User: The target is a peptidase C39 family protein from Tenacibaculum.

Target sequence: MDSLRKHRENEESKEFAETQSITFIPQPFNSMLCGQACLAMIMGKTINEICKDLGKDWSTCIQSDIMPFLNRNGYKTRLIKGVDIDFDEVPNSSIIRIAYPNEKAHFIIKSETKYIDPDYGIIQEVKANRKITHYLTYAKKTQ

Starting minibinder: QSPEDREFRRLLDEIRGYIEEYEDQGLKFIYQVILLAYQANANNPEAKEVIREIAREVLRALQ

Predicted structure:
């Protein structure tokens, strides 16, 4: 690991120095609103407010809905796509997209070394048979 | 982080295991009701004890 890479990583971590505390907001039972619930938790809004502001009250896409919404609402974001992403590799302050075997997706938040699931609340671990397809880091701009 | 709140989390984690293993949507609804009731009563120790007992009974019925 060279000193330039360490220096760049240190400067980037300073941009994320403020950790946002998250209050759990459940998605409505049997809904497709897990993405909107994650946004509501991050932004301190209701799910209804998020649906109205987003213009969408059905399932969201992390790249075309969630990321642009956060970007235009004062957040800096970074989307990581891939295979074999380990849950431990995901940084705090991230929305995680989990794929289920039935091609359904679910969104959870990693915050303060724990996971917040719109279905289950605060959980310490996710089952090993769940696959991450994306995670999206977020940080509120302090300027 | 009271011992009682740690017990509640453990009870919910066990119930979640059954929900996920059996894909039981009715049990998932019960889980969510119990979780939200506990949060709504964060400052009411007597209500929280009743809710913990409900969670224990749900778990006993699953075992």
């Amino acid at each position: 690991m060279d000193s330039l890479r360490k220096h760049r990583e240190n400067e980037e971590s300073k941009e994320f120095a403020e950790t946002q505390s998250i209050t759990f907001i459940p998605q409505p039972f049997n809904s497709m609103l897990c993405g909107q619930a994650c946004l509501a938790m991050i932004m301190g809004k209701t799910i209804n407010e998020i649906c109205k502001d987003l213009g969408k009250d059905w399932s969201t896409c992390i790249q075309s809905d969630i990321m642009p919404f956060l970007n235009r609402n004062g957040y800096k974001t970074r989307l990581i796509k891939g295979v074999d992403i380990d849950f431990d590799e995901v940084p705090n302050s991230s929305i995680i997209r989990i794929a289920y075997p039935n091609e359904k997706a679910h969104f959870i938040i990693k915050s303060e070394t724990k996971y917040i699931d719109p279905d289950y609340g605060i959980i310490q671990e996710v089952k090993a048979n769940r696959k991450i397809t994306h995670y999206l880091t977020y940080a509120k701009k302090t300027q | 982080q009271s011992p009682e709140d740690r017990e509640f989390r453990r009870l919910l984690d066990e119930i979640r295991g059954y929900i996920e293993e059996y894909e039981d949507q009715g049990l998932k609804f019960i889980y969510q009701v119990i979780l939200l009731a506990y949060q709504a009563n964060a400052n009411n120790p007597e209500a929280k004890e009743v809710i913990r007992e409900i969670a224990r009974e749900v778990l006993r019925a699953l075992q």

All structures and binding effects here are model predictions, so experiments might show something different.

What would you expect F29Y in the binder to do to binding strength?

Advisor: Probably nothing. The binder's Phe29, on helix 2, rests against the target's own Phe29, and tyrosine keeps that aromatic contact without apparent gain from its hydroxyl. The starting design remains the parent sequence.

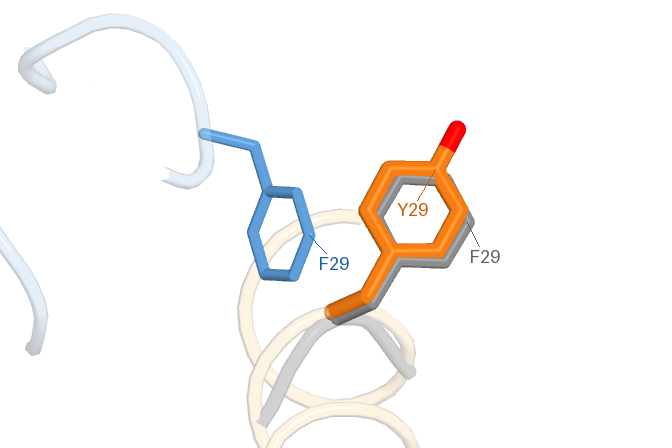
F29Y beside target Phe29, with the old side chain gray, the new one orange and the target blue. In every panel, a dashed line is a polar contact in that particular model; the text goes by what most predictions agree on, which may be fewer bonds.

User: Do R9S, E20Y and L36E improve or worsen binding?

Advisor: They are predicted to worsen it greatly. In the parent sequence, Arg9 and Glu20 on helix 1 respectively hydrogen-bond to the target's Ile122 backbone and lie against its Lys127, while Leu36 on helix 2 meets its Pro26. The candidate has no reliable docked position, so no single change can be blamed.

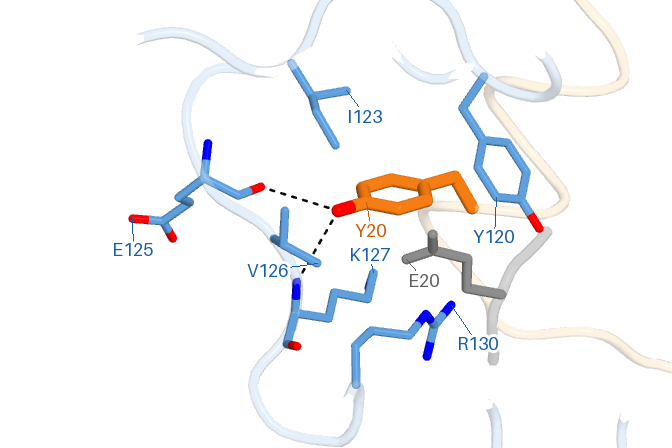
E20Y with target Tyr120, Lys127 and Arg130.

User: Are R16H, Y31L and L36F likely to hurt the interaction?

Advisor: Yes, they likely hurt it badly. Arg16 on helix 1 lies across the target's Tyr120 and Ile123. Tyr31 on helix 2 also touches Tyr120 and hydrogen-bonds to its backbone, which a leucine side chain cannot do. Disturbing both may be costly, but the candidate's placement is too uncertain to tell.

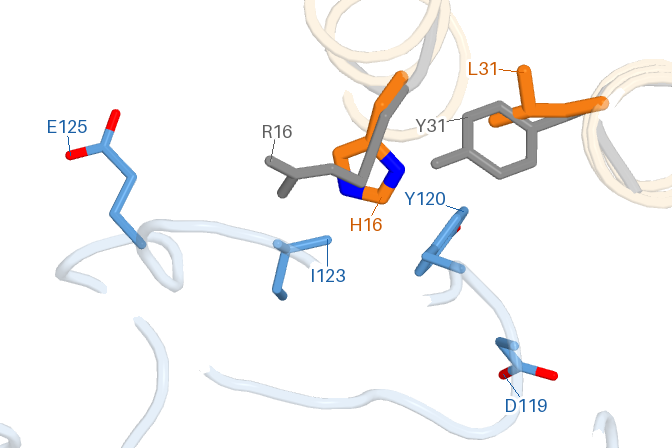
R16H and Y31L, laid onto the earlier design's pose, near target Tyr120 and Ile123.

User: Is binding impaired by R9E, Q25M and L62V?

Advisor: No, predicted binding is enhanced. On helix 2, Gln25 only grazes the target's Phe29, whereas Met25 settles against Phe29 and Asn30, and a flexible, nonpolar chain plausibly suits that ring. Glu9 gives up the bond to the target's Ile122 and just brushes Gln124, while position 62 on helix 3 stays out of contact. Credit can't be divided, and all three enter the parent sequence.

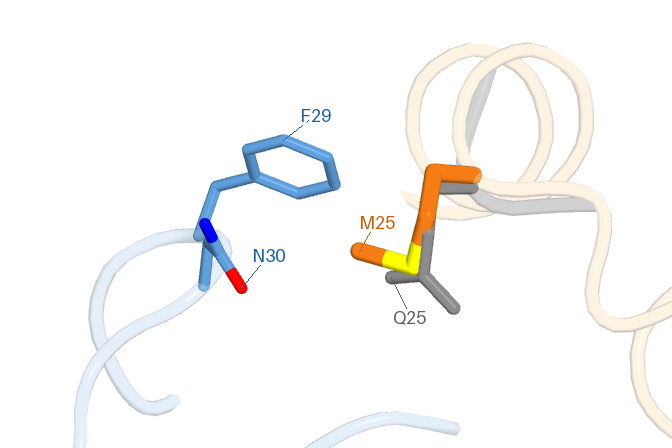
Q25M beside target Phe29 and Asn30.

User: What are E20Q, L35F and L36H likely to do?

Advisor: Likely diminish binding sharply. Glu20 now has a salt bridge to the target's Lys127, which neutral Gln20 loses as it shifts to Tyr120 and Arg130. On helix 2, Phe35 keeps the target's Phe24 and adds Gly121, and His36 still meets Pro26. The lost charge is a plausible cause, though not isolated.

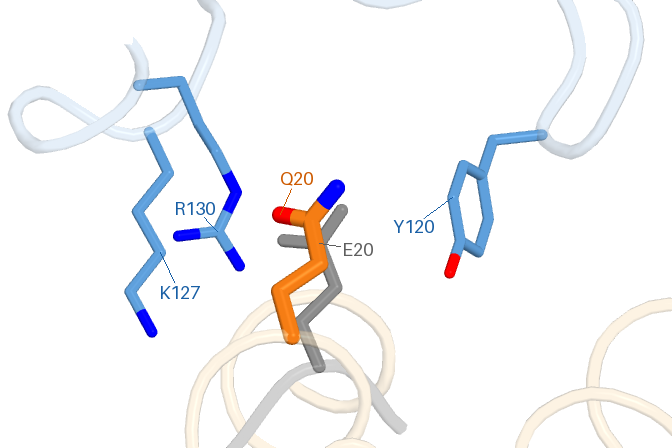
E20Q with target Tyr120, Lys127 and Arg130.

User: What do you expect from E20R with E21I?

Advisor: Probably much weaker binding. Arg20 replaces the salt bridge with only faint contact to the target's Lys127 and Asn129, and Ile21 loses Glu21's light touch on Lys127. Removing two acids and adding a positive charge presumably suits this basic loop poorly.

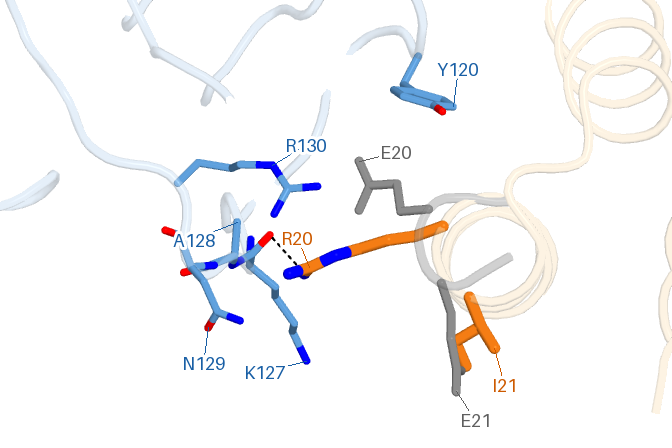
E20R and E21I near target Lys127, Asn129 and Arg130.

User: Can you tell me whether E21W and Y31H improve or worsen binding to the target?

Advisor: They worsen it, in the prediction. Trp21 finds no lasting partner, and the shorter His31 stays against the target's Tyr120 but loses the bond to its backbone. Binder Glu20's bridge to Lys127 and Gln32's bond to Asp119 also go. New contacts from binder Glu9 and Asp13 to the target's Lys114, Ile122 and Gln124 apparently don't compensate.

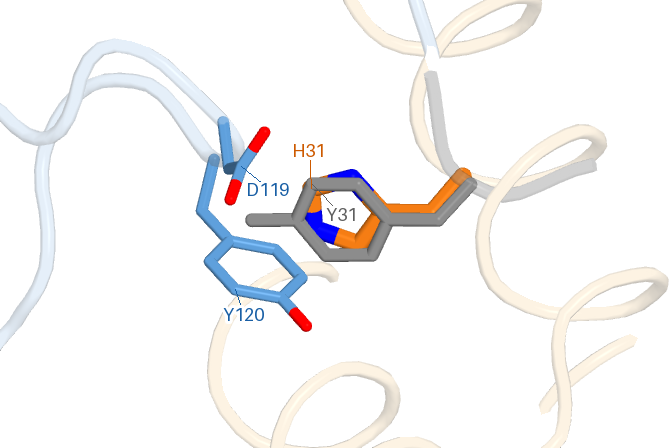
Y31H beside target Asp119 and Tyr120.

User: Is R16F likely to hurt the interaction?

Advisor: Yes, the predicted damage is large, and this change acts alone. Arg16's contacts with the target's Tyr120 and Ile123 give way to a complex that can't be modelled with confidence. A purely nonpolar ring seems not to be enough here.

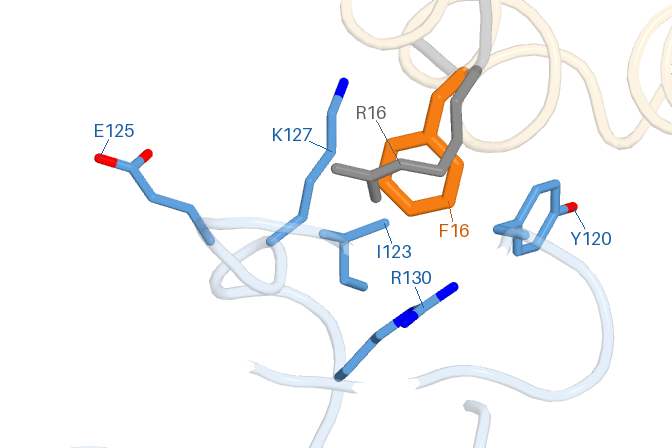
R16F with target Tyr120, Ile123 and Lys127.

User: Do I19V, E20D and Q39M impair binding?

Advisor: No, it is predicted to be preserved. Val19 on helix 1 touches the target's Tyr120 as isoleucine does, and Asp20 trades the Lys127 salt bridge for one with Arg130. Met39 on helix 2 sits more firmly on the target's Phe24, while binder Lys28 leaves the target's Phe29. These shifts may offset one another, and none is kept.

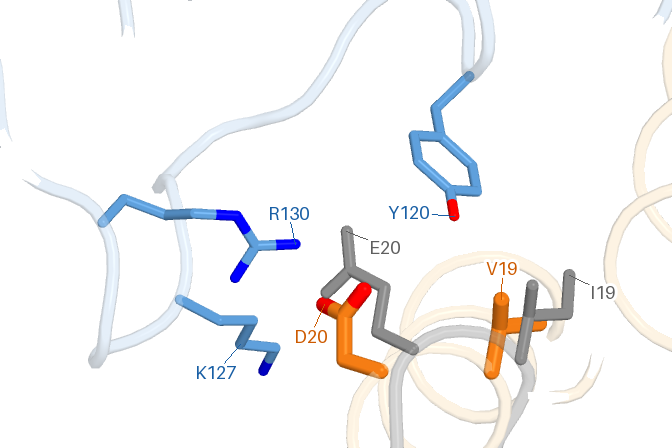
E20D and I19V with target Tyr120, Lys127 and Arg130.

User: What's I19V with Q32R likely to do?

Advisor: Likely enhance binding. Val19 again holds the target's Tyr120. On helix 2, Gln32 bonds to the target's Asp119 backbone, whereas the longer Arg32 bonds to the Gln27 backbone and lies against Phe29. That reach may explain the gain, though it isn't tested alone. Binder Glu20 loses its Lys127 bridge and Leu36 leaves Pro26, yet this candidate becomes the parent sequence.

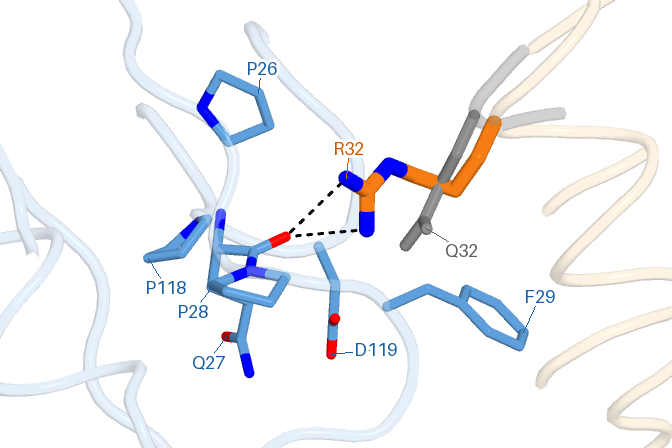
Q32R with target Gln27, Phe29 and Asp119.

User: What would R16M and K28R do to binding strength?

Advisor: Probably weaken it greatly. Arg16 now also hydrogen-bonds to the target's Glu125 backbone, a role methionine can't fill. Lys28 on helix 2 nestles among the target's Phe29, Asp119 and Tyr120, forming a salt bridge with Asp119. No dependable complex emerges, so either change could be responsible.

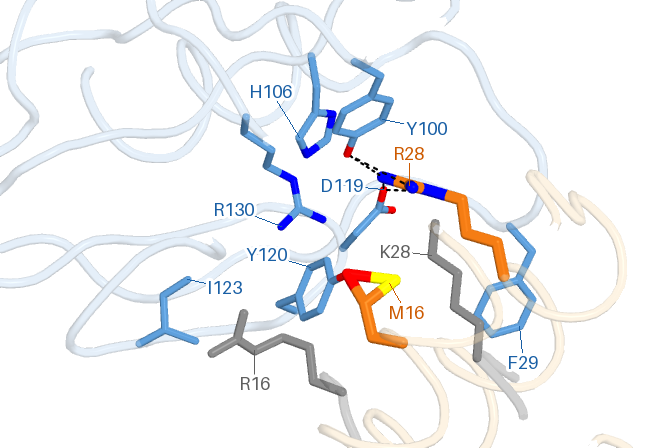
K28R and R16M with target Phe29, Asp119, Tyr120 and Ile123.

User: Do E20D and F29G improve or worsen binding?

Advisor: They worsen it, by the prediction. Asp20 exchanges contact with the target's Lys127 for a bridge to Arg130, and Gly29 scarcely reaches the target's Phe29. Binder Arg32 gains bonds to Pro118 and Asp119, apparently too little to compensate. Since E20D appeared in a neutral candidate, the missing ring is the likelier cause.

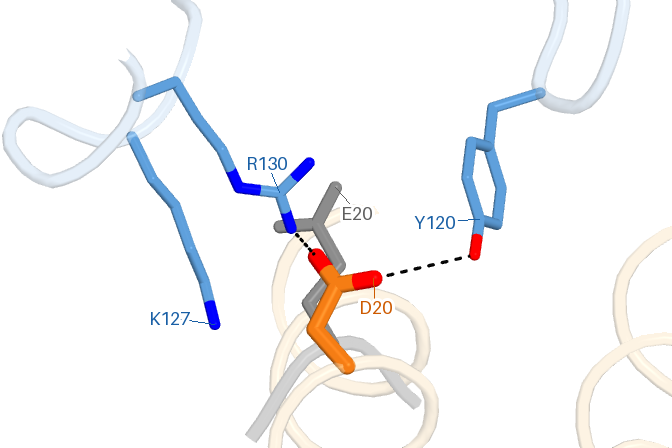
E20D with target Tyr120, Lys127 and Arg130.

User: Are R16N, E21W and K28V likely to hurt?

Advisor: Yes, likely severely, and the binder has no trustworthy placement. Asparagine may be too short to span the target's Tyr120 and Ile123, and valine cannot replace Lys28's salt bridge to Asp119. Glu21 has only a marginal contact to lose.

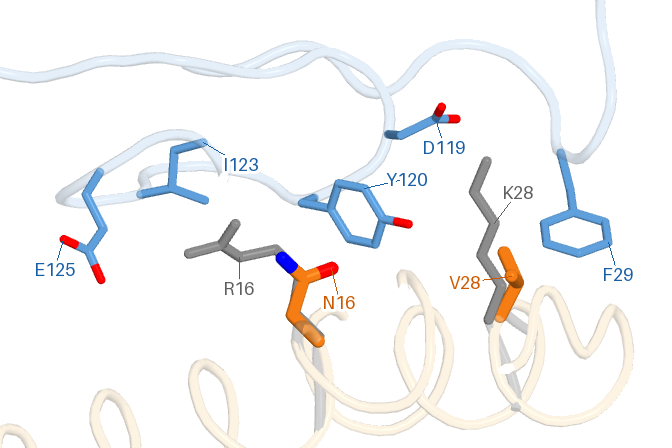
K28V and R16N, laid onto the earlier design's pose, near target Asp119, Tyr120 and Ile123.

User: Is binding impaired by F29Y, Y31H and E49K?

Advisor: No, modelled binding is preserved. Tyr29 keeps the target's Phe29, His31 keeps Tyr120 without the backbone bond, and position 49 on helix 3 makes no stable contact. Binder Glu9, Asp13 and Arg32 gain contacts, and Asp13 no longer sits near the like charge of the target's Glu125. Tyr31's hydrogen bond thus seems dispensable here. The parent sequence stands.

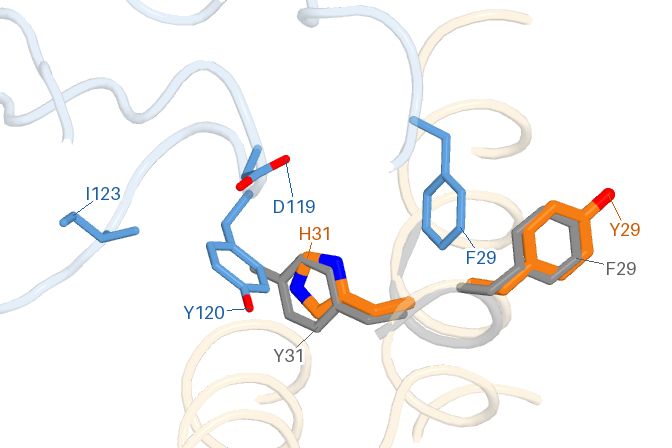
Y31H and F29Y with target Phe29 and Tyr120.

User: What's R16Y likely to do?

Advisor: Likely enhance binding greatly. Tyr16 gives up the bond to the target's Glu125 but keeps Tyr120 and Ile123 and adds Lys127. Binder Asp13 now forms a salt bridge with Lys127 and escapes the repulsion from Glu125, while Glu20 hydrogen-bonds to Tyr100. Phenylalanine fared poorly in an earlier parent sequence, suggesting that the hydroxyl matters, though the contacts don't show how. This is the new parent sequence.

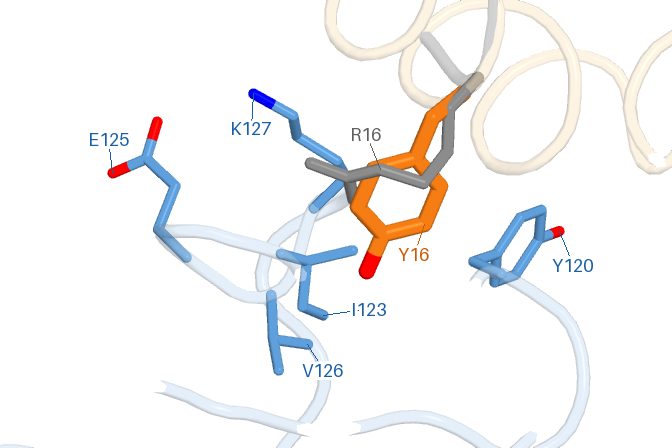
R16Y with target Tyr120, Ile123 and Lys127.

User: What do you expect from Y16W, E20W and M25Y?

Advisor: Probably far weaker binding, with no convincing docked arrangement. Glu20 now hydrogen-bonds to the target's Tyr100 and Tyr120 and pairs with Arg130, a network tryptophan is unlikely to reproduce. Bulkier rings may also crowd the sites of binder Tyr16 and Met25.

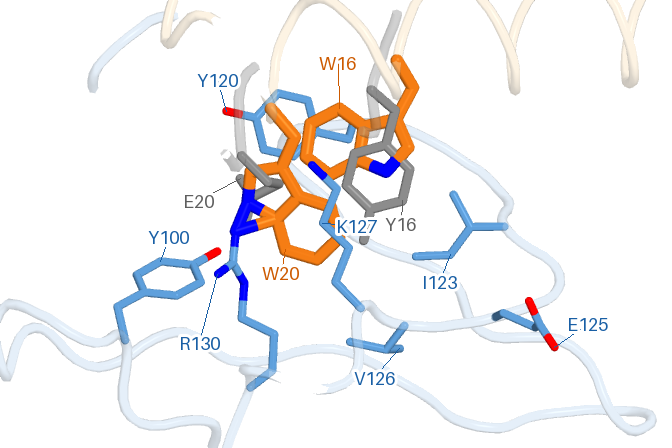
E20W and Y16W with target Tyr100, Tyr120, Ile123 and Arg130.

User: Does Q39E improve or worsen binding?

Advisor: Neither; it looks neutral in the prediction. Glutamine and glutamate both just skim the target's Phe24, so the charge seems to matter little at this edge. The change isn't kept.

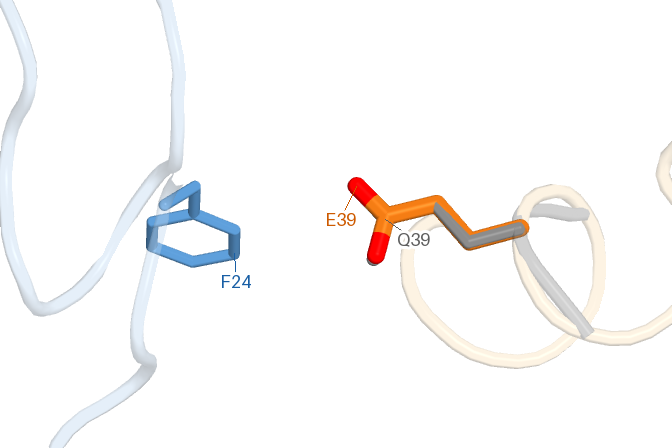
Q39E beside target Phe24.

User: Are E23D and K28R likely to hurt the interaction?

Advisor: Yes, likely a great deal. In the binder's loop, Asp23 loses Glu23's slight contact with the target's Pro101 and Arg130. Arg28 retains Phe29 and the Asp119 salt bridge but no longer nestles against Asp119 and Tyr120. Both candidates with K28R fare poorly, hinting that shape matters alongside charge, though neither isolates it.

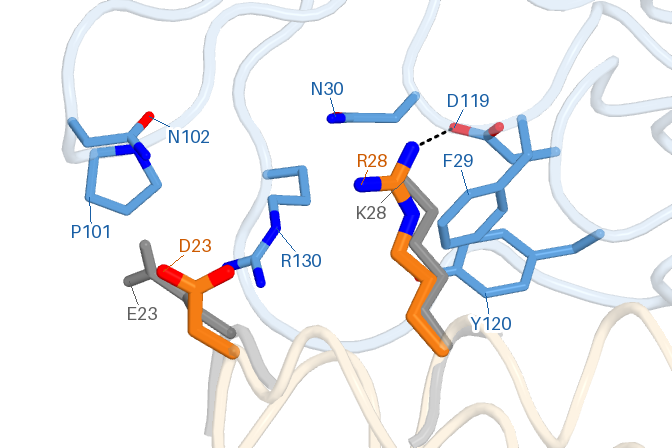
K28R and E23D with target Phe29, Pro101, Asp119, Tyr120 and Arg130.

User: Do Y16F, E20D and R32A impair binding?

Advisor: Yes, predicted binding is heavily impaired, and the binder can't be placed reliably. Phe16 lacks the hydroxyl, Asp20 shortens the acid that reaches the target's Tyr100 and Arg130, and Ala32 can't replicate Arg32's contacts with Gln27, Phe29 and Asp119. Their separate costs are unknown.

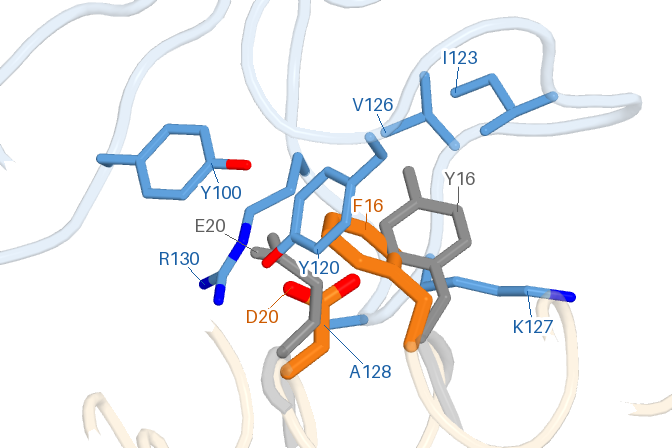
E20D and Y16F, laid onto the earlier design's pose, near target Tyr100, Tyr120, Lys127 and Arg130.

User: Which design comes out best, and what does this target want?

Advisor: The best carries R9E, R16Y, I19V, Q25M, Q32R and L62V. It is predicted to bind far better than the start, with a confidently modelled interface.

Final sequence: QSPEDREFERLLDEIYGYVEEYEDMGLKFIYRVILLAYQANANNPEAKEVIREIAREVLRAVQ

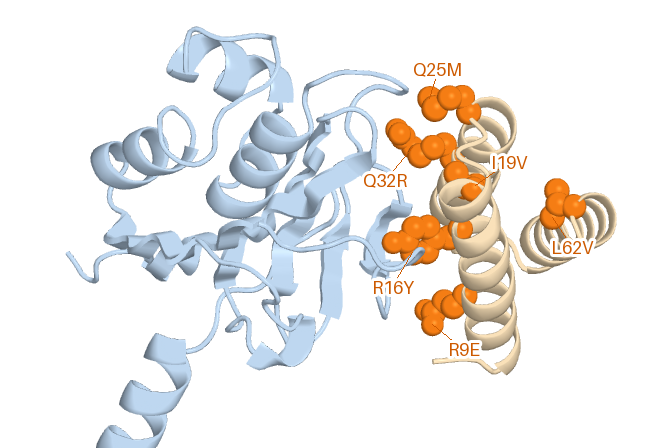
The final complex, with the target pale blue, the binder pale orange and side chains that differ from the start as orange spheres.

The predictions favor surrounding the target's Tyr120 with binder Tyr16, Val19, Glu20, Lys28 and Tyr31. Tyrosine at 16 is the clearest single gain; arginine is workable there, and phenylalanine is disfavored. Position 19 accepts valine or isoleucine, and 31 can accept histidine.

Acids at binder positions 13 and 20 suit the target's Lys127 and Arg130, with Glu20 also reaching Tyr100. Opposite the target's Asp119, the predictions favor Lys28 and Arg32. The target's Phe29 is covered by those two, Met25 and an aromatic ring at binder position 29, while Leu35 meets its Phe24. Position 39 appears tolerant.

The changes to avoid, judging mostly from candidates that combine several, are removing the acid at 20, replacing Lys28 even with arginine, stripping the ring from 29, and putting anything tried other than tyrosine or arginine at 16.